Mutating a minibinder against a Streptomyces helicase associated domain

The target is a helicase associated domain-containing protein from the Streptomyces griseus group, possibly just one domain of it.

Target sequence: MPTPGSKEGGRLPARERAFRRGLAAARSFLEREGHLDVPQRHIEAFDGDHVRLGQWLSNVRRRRSTLSP

Starting binder: SKKERAFLKFLFDMYEFLLDMMEKADKMLEWLEKQDDPGAKGLKRLLIRILRIFEKIQEVLMDIILELANRGRRRERRRREEEEEERKKKKKQ

This is the structural model for those sequences.
Amino acid sequence: MPTPGSKEGGRLPARERAFRRGLAAARSFLEREGHLDVPQRHIEAFDGDHVRLGQWLSNVRRRRSTLSP
Amino acid sequence: SKKERAFLKFLFDMYEFLLDMMEKADKMLEWLEKQDDPGAKGLKRLLIRILRIFEKIQEVLMDIILELANRGRRRERRRREEEEEERKKKKKQ
Repeated sequence: MPTPGSKEGGRLPARERAFRRGLAAARSFLEREGHLDVPQRHIEAFDGDHVRLGQWLSNVRRRRSTLSP
Repeated sequence: SKKERAFLKFLFDMYEFLLDMMEKADKMLEWLEKQDDPGAKGLKRLLIRILRIFEKIQEVLMDIILELANRGRRRERRRREEEEEERKKKKKQ
């Protein structure tokens, strides 16, 4: 459980921390499986946590497709 | 393939390195914002330019990672199905 009221004094990094956790989960999957063919509903268990890696990759792909030329 | 897997790992290493550098630059900017001295203004502008460059590099890296993930998705699924069938045959023996 996270410690109540404990913030490391960072700025607005919550989105950045969530992105970095997704990236770490993708790396964990890659190191274990040897590829990044991740099922959409896959949940990666690593570092004492669970990350919805399939959704993370899908979201990253969608974000890239909406960026202007 | 072994080369594609190794290259993908390298891309993740580079992406994580850039994220670490950008996080450090953001903390430096936070510290510089507390300094009311003219020399800090020049350094802030430099860090902002560096961050823009890192963002562009990260965009390219993520594009390559996603492209390889898409290509590998079909090949690895087929390969895993073949490996599972071989393992089932060995267990039956």

All structures and binding outcomes here are a model's predictions, not measurements.

The first design mutates the binder's tyrosine 15 to arginine, aspartate 26 to glutamate, glutamate 33 to phenylalanine and arginine 80 to lysine. Predicted affinity decreases sharply, and no reliable pose emerges. Tyr15 rests against target Phe19 and Leu23, so burying a charge there is a plausible cause, though not an isolated one.

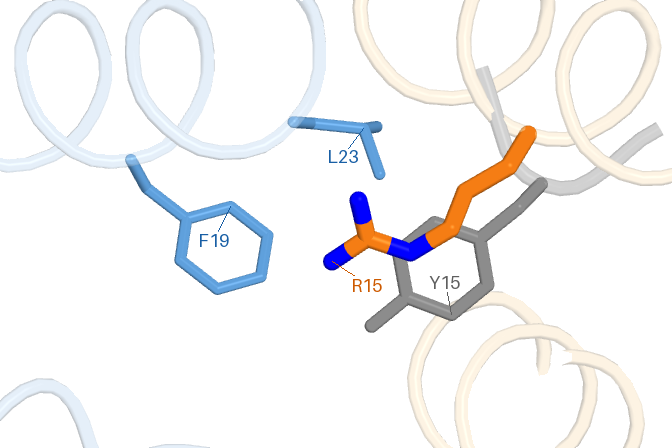
Tyrosine 15 to arginine beside target Phe19 and Leu23, with the old side chain gray, the new one orange and the target's residues blue. Dashes in these pictures mark polar contacts in a single prediction; the text counts only contacts that most of the models share.

Again from the start, aspartate 13 goes to glutamate and tyrosine 15 to tryptophan. The modelled interaction gets weaker, with the binder's placement uncertain. Glutamate could in principle keep Asp13's salt bridge to target Arg27, so I would sooner suspect the bulkier ring at 15.

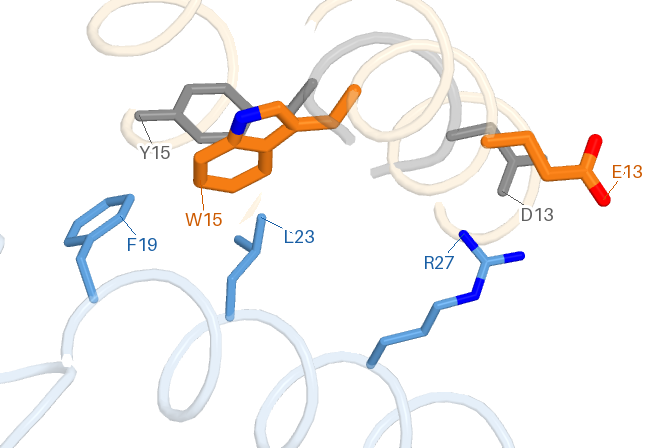
Tyrosine 15 to tryptophan and aspartate 13 to glutamate, overlaid on the earlier pose, with target Phe19, Leu23 and Arg27.

Next come phenylalanine 12 to tyrosine, glutamate 30 to leucine and glutamate 33 to aspartate. Computed binding goes far down, leaving no trustworthy pose. Neither glutamate has a steady contact, whereas Phe12 nestles among target Leu23, Ala26, Arg27, Leu30 and Leu36. That largely nonpolar pocket may not accommodate a hydroxyl.

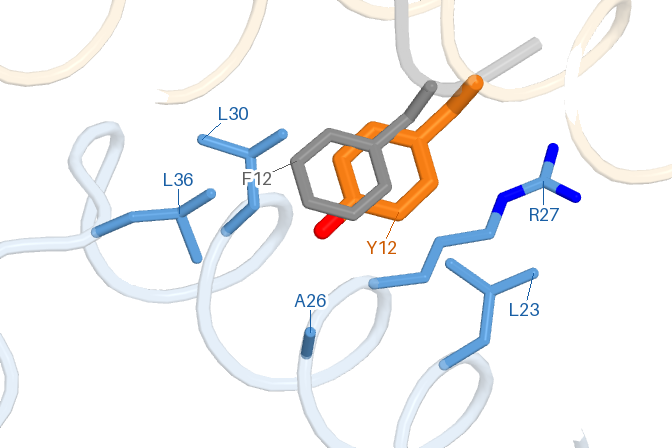
Phenylalanine 12 to tyrosine among target Leu23, Ala26, Arg27, Leu30 and Leu36.

Phenylalanine 12 to leucine, paired with aspartate 63 to proline, comes out far behind in the prediction. The model cannot settle on a pose. Leucine may underfill the pocket, while proline removes a salt bridge to target Arg64 and probably disrupts the binder's second helix.

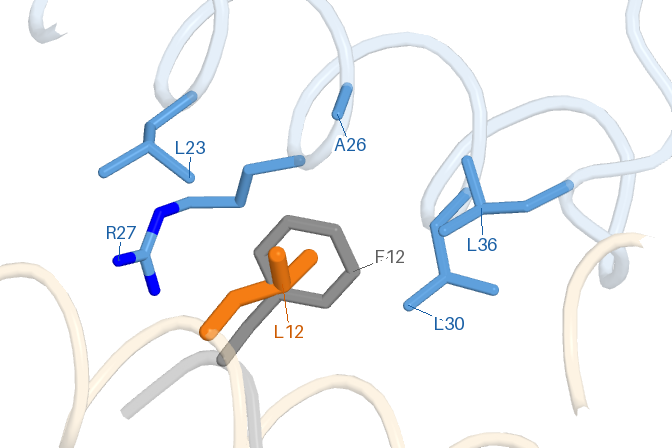
Phenylalanine 12 to leucine among target Leu23, Ala26, Arg27, Leu30 and Leu36.

With methionine 62 to glutamine and glutamate 76 to aspartate, predicted affinity decreases and the pose is again unreliable. Glu76 only grazes target Asp37, but Met62 lies on target Val60, where a polar amide is probably a poor substitute.

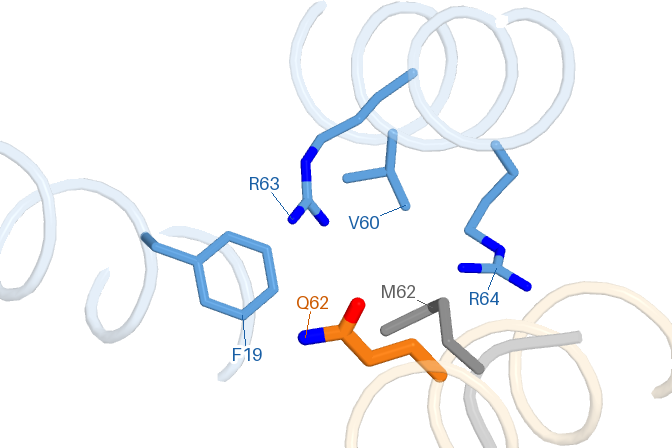
Methionine 62 to glutamine, overlaid on the earlier pose, near target Phe19, Val60, Arg63 and Arg64.

Another design combines glutamate 16 to arginine, leucine 19 to tryptophan, glutamate 33 to proline and glutamate 76 to serine. It is disfavored by the calculation and docks without confidence. Glu16's salt bridge with target Arg27 would become a repulsion, tryptophan may crowd target Arg20, and proline may bend the first helix.

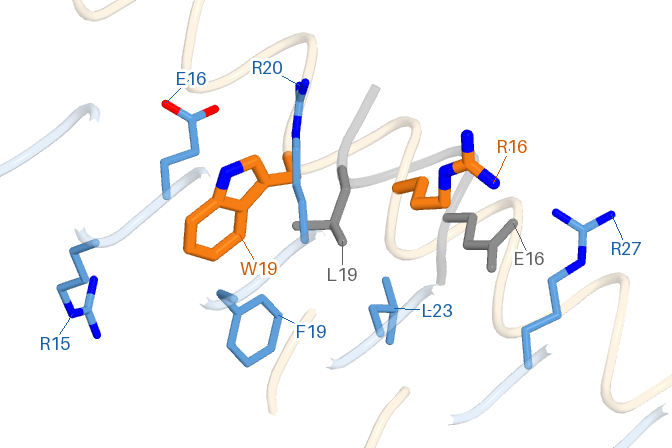
Leucine 19 to tryptophan and glutamate 16 to arginine near target Phe19, Arg20, Leu23 and Arg27.

Mutating aspartate 26 to histidine and lysine 56 to aspartate makes the modelled interaction stronger, and this becomes the baseline. Neither new residue makes a steady contact, so any explanation is tentative. Asp26 sat near the negative charge of target Glu16, and histidine may relieve that repulsion. An acid at 56 could also suit this arginine-rich target.

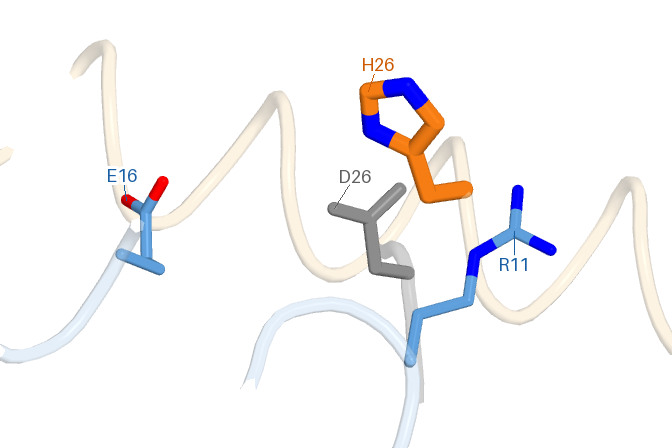
Aspartate 26 to histidine near target Arg11 and Glu16.

On that baseline, glutamate 59 goes to phenylalanine and leucine 66 to methionine. Computed binding goes up, and both are kept. Glu59 had no steady partner, while Phe59 meets target Phe19, Val60 and Arg63. Leu66 touched only target Arg61 in the baseline, while flexible Met66 also reaches Leu36, Leu57 and Val60. Both plausibly cover more nonpolar surface. The binder's Glu55 also gains a salt bridge to target Arg15.

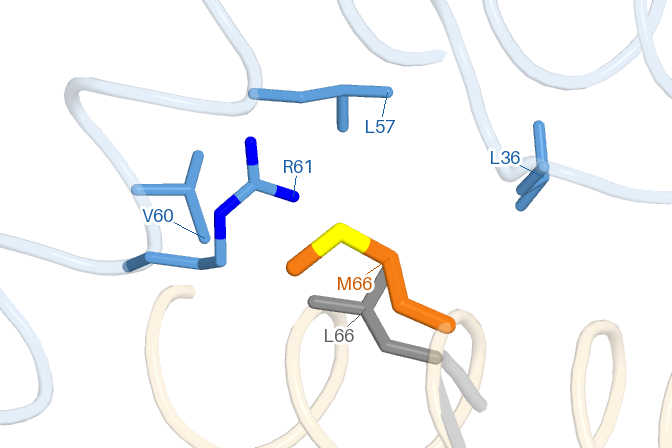
Leucine 66 to methionine among target Leu36, Leu57, Val60 and Arg61.

The next design has methionine 22 to glutamate, glutamate 33 to lysine, isoleucine 48 to alanine and glutamate 55 to leucine. It comes out behind in the prediction. Leu55 touches target Leu67 but cannot replace the salt bridges to Arg15 and Arg63. Positions 22 and 48 lose their packing on target Glu16 and Glu8 respectively, so several losses probably add up.

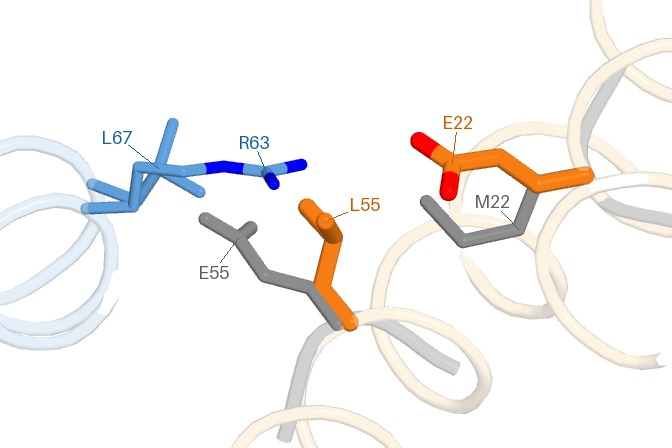
Glutamate 55 to leucine and methionine 22 to glutamate, with the old binder overlaid on the new pose and target Arg63 and Leu67 drawn.

Phenylalanine 12 to tyrosine and tyrosine 15 to arginine are now combined with aspartate 56 to asparagine and arginine 73 to valine. The modelled interaction gets much weaker, with no dependable pose. The first two again bring polar groups toward target Leu23, and valine cannot make Arg73's hydrogen bond to target His35.

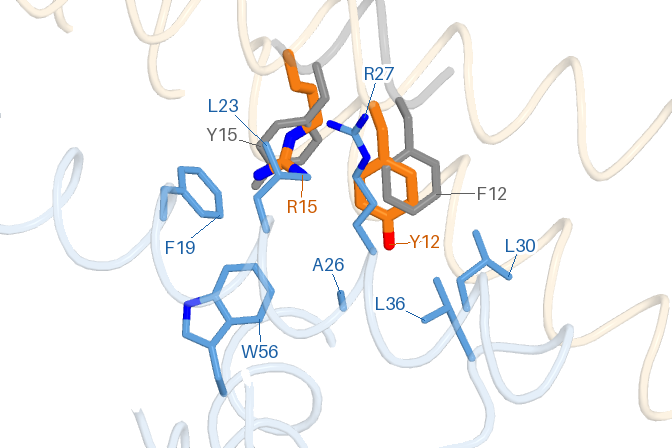
Phenylalanine 12 to tyrosine and tyrosine 15 to arginine near target Phe19, Leu23, Arg27 and Leu30.

With glutamate 23 to alanine, phenylalanine 59 to glutamine, valine 60 to glutamine and asparagine 70 to glutamate, predicted affinity decreases steeply. The binder shifts, and its salt bridge from position 23 to target Arg20 goes. Neither glutamine keeps its predecessor's packing around target Val60 and Arg64. Glu70 loses the hydrogen bonds to the backbone of target Leu36 and Asp37, and may be repelled by the latter.

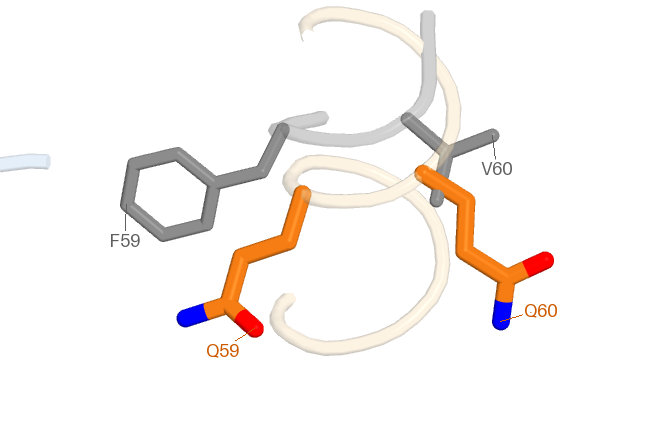
Phenylalanine 59 and valine 60 to glutamine, with the old binder overlaid on the new pose and no target residue close enough to draw.

The calculation disfavors the combination of methionine 22 to tyrosine, aspartate 63 to glycine and methionine 66 to phenylalanine. In a shifted pose, Tyr22 hydrogen bonds to target Thr66, but Gly63 gives up the salt bridge to target Arg64. Phe66 misses target Leu57 and Val60, suggesting that a rigid ring fits less well than methionine.

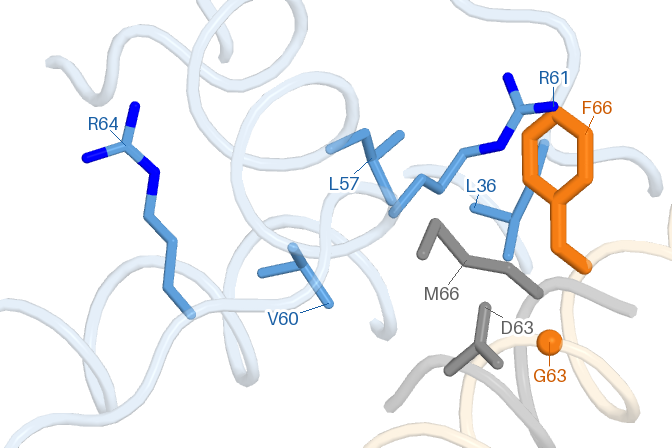
Methionine 66 to phenylalanine and aspartate 63 to glycine near target Leu36, Leu57, Val60, Arg61 and Arg64.

Aspartate 13 to asparagine plus phenylalanine 59 to histidine sends computed binding far down. Asn13 holds target Arg27 by a hydrogen bond instead of a salt bridge, and His59 only brushes target Val60 and Arg64. The pose moves, and binder Glu55 leaves target Arg15. Which mutation drives this is unclear.

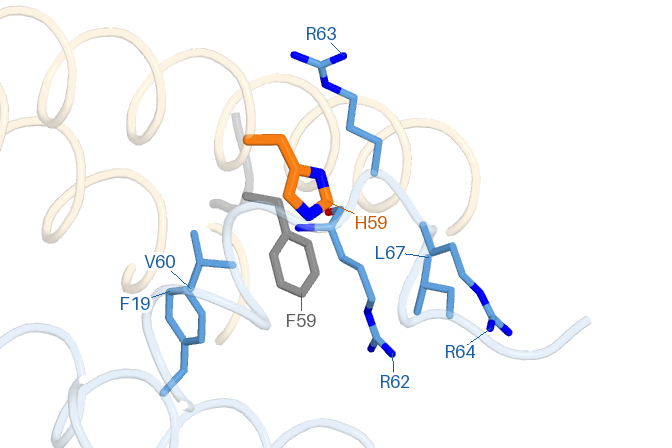
Phenylalanine 59 to histidine near target Phe19, Val60, Arg63 and Arg64.

Aspartate 13 to asparagine returns alongside tyrosine 15 to alanine, histidine 26 to tyrosine and glutamine 58 to leucine. Predicted affinity increases, making this the baseline. His26 touched only target Pro13, whereas Tyr26 lies against Leu12, Pro13 and Glu16 and hydrogen bonds to the Leu12 backbone. Leu58 gives target Phe19 a nonpolar partner, Ala15 still touches target Leu23, and Asn13 hydrogen bonds to target Arg27. Tyr26 is the most visible gain, but the credit cannot be separated.

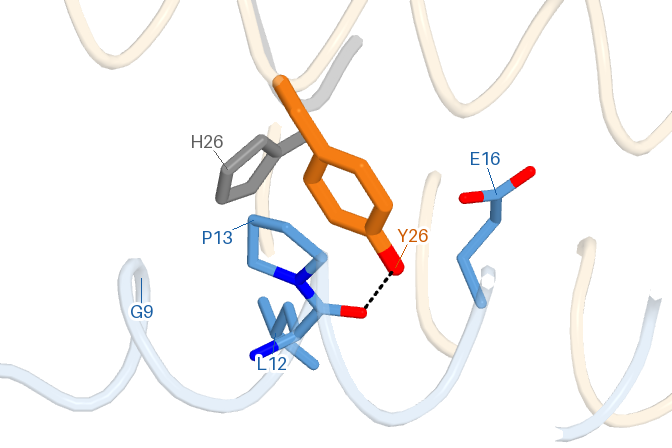
Histidine 26 to tyrosine beside target Gly9, Leu12, Pro13 and Glu16.

Glutamate 55 to serine with phenylalanine 59 to histidine leaves computed binding about level, so the baseline stays. Ser55 trades salt bridges with target Arg15 and Arg63 for a hydrogen bond to the backbone of target Leu67. His59 loses target Phe19 but keeps Val60 and Arg63. Gains and losses may cancel.

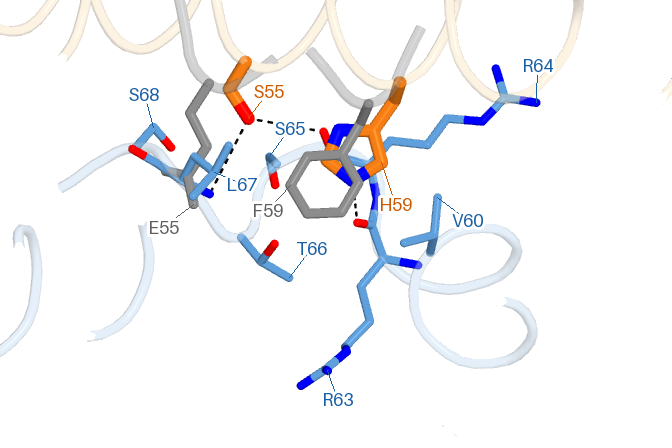
Phenylalanine 59 to histidine and glutamate 55 to serine near target Val60, Arg63, Arg64 and Leu67.

A design with phenylalanine 12 to arginine, asparagine 13 to lysine, phenylalanine 59 to tyrosine and methionine 62 to phenylalanine falls far behind in the prediction. Arg12 loses target Leu23, Ala26 and Arg27, and Lys13 also lets go of Arg27, as might be expected of like charges. The binder slides, and Phe62 takes up target Ala26, Leu36 and Leu57. Tyr59 gains a hydrogen bond to the backbone of target Arg64, apparently without making up the loss.

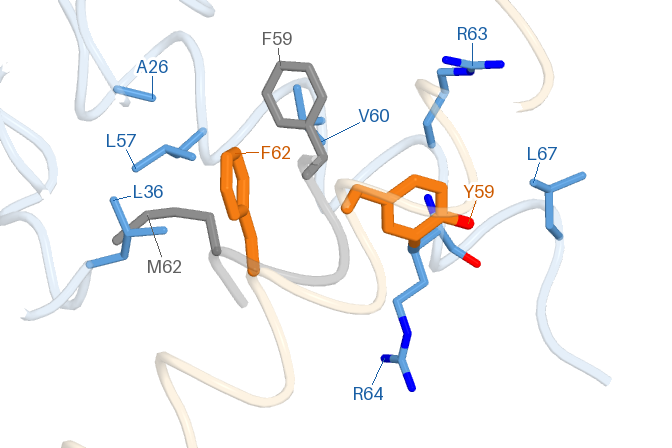
Phenylalanine 59 to tyrosine and methionine 62 to phenylalanine, with the old binder overlaid on the new pose, near target Ala26, Leu36, Val60 and Arg64.

Mutating aspartate 20 to leucine, tyrosine 26 to histidine and glutamate 33 to serine leaves predicted affinity essentially unchanged, and none is kept. The salt bridge from position 20 to target Arg20 disappears. His26 loses target Leu12 but hydrogen bonds to target Glu16, which may compensate.

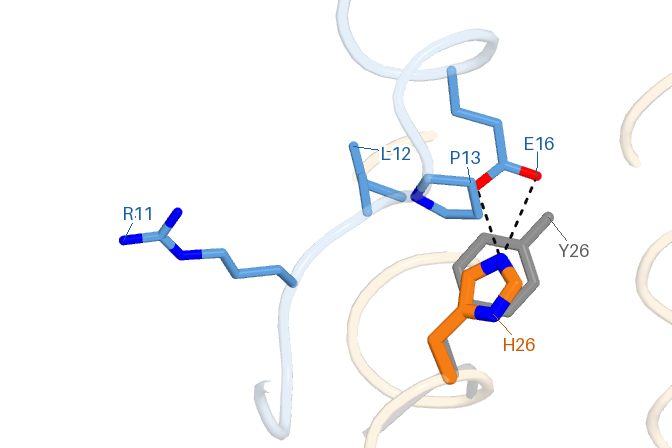
Tyrosine 26 to histidine, with the old binder overlaid on the new pose, beside target Arg11, Leu12, Pro13 and Glu16.

With alanine 15 to isoleucine, glutamate 16 to tyrosine and arginine 52 to tyrosine, the modelled interaction gets weaker. Ile15 and Tyr16 touch target Leu23, and Tyr52 touches target Leu12. That packing seems not to repay the lost salt bridges, from binder Glu16 to target Arg27 and from binder Arg52 to target Glu8.

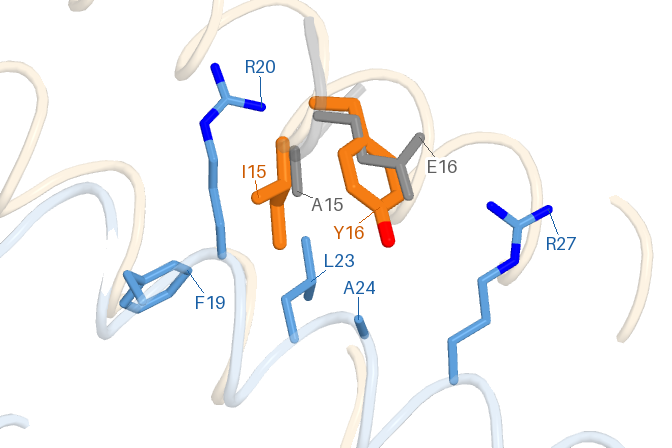
Glutamate 16 to tyrosine and alanine 15 to isoleucine near target Phe19, Arg20, Leu23 and Arg27.

Phenylalanine 59 to histidine, now with aspartate 63 to leucine and asparagine 70 to alanine, is favored by the calculation, and all are kept. His59 stays against target Val60 and Arg63 and adds a hydrogen bond to the Val60 backbone. Asp63 touched target Arg64 without a salt bridge in this baseline, and Leu63 extends that packing to Val60. Ala70 drops the hydrogen bonds to the backbone of target Leu36 and Asp37, so those appear dispensable. Histidine's mixed results at 59 suggest that its value depends on the surrounding residues.

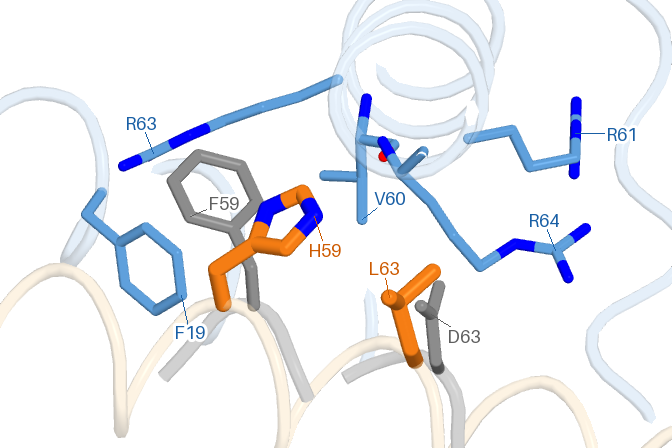
Phenylalanine 59 to histidine and aspartate 63 to leucine near target Phe19, Val60, Arg61, Arg63 and Arg64.

That design is the best overall, far ahead of the start in predicted binding and with a confidently modelled interface.

Final binder: SKKERAFLKFLFNMAEFLLDMMEKAYKMLEWLEKQDDPGAKGLKRLLIRILRIFEDILHVLMLIIMELAARGRRRERRRREEEEEERKKKKKQ

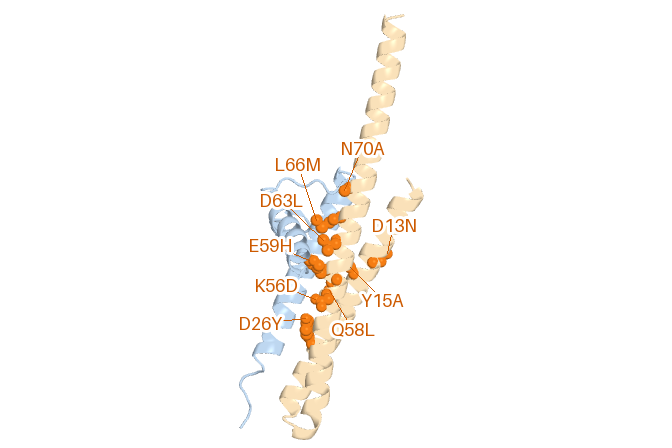
The final complex, with the target pale blue, the binder pale orange and side chains that differ from the start as orange spheres.

Since mutations always came in groups, the preferences at single positions are inferences. On the binder's first helix, the predictions favor phenylalanine at 12, in the pocket formed by target Leu23, Ala26, Arg27 and Leu30. Alanine suffices at 15, and tyrosine or histidine suits 26 near target Pro13 and Glu16. Acids at 16 and 23 pair with target Arg27 and Arg20 respectively.

On the second helix, the predictions favor nonpolar Leu58, Met62, Leu63 and Met66 over the target surface of Phe19, Trp56, Leu57 and Val60, with a ring at 59 that can be histidine in the right context. Binder Arg52, Glu55, Asp56 and Arg73 meet opposite charges on target Glu8, Arg15, Arg63 and Asp37, in that order.

The things to avoid, going by the disfavored designs, are replacing binder Phe12, putting arginine or tryptophan at 15, facing target Arg27 with positive charge, placing glutamine against target Val60, and introducing proline or glycine into the helices.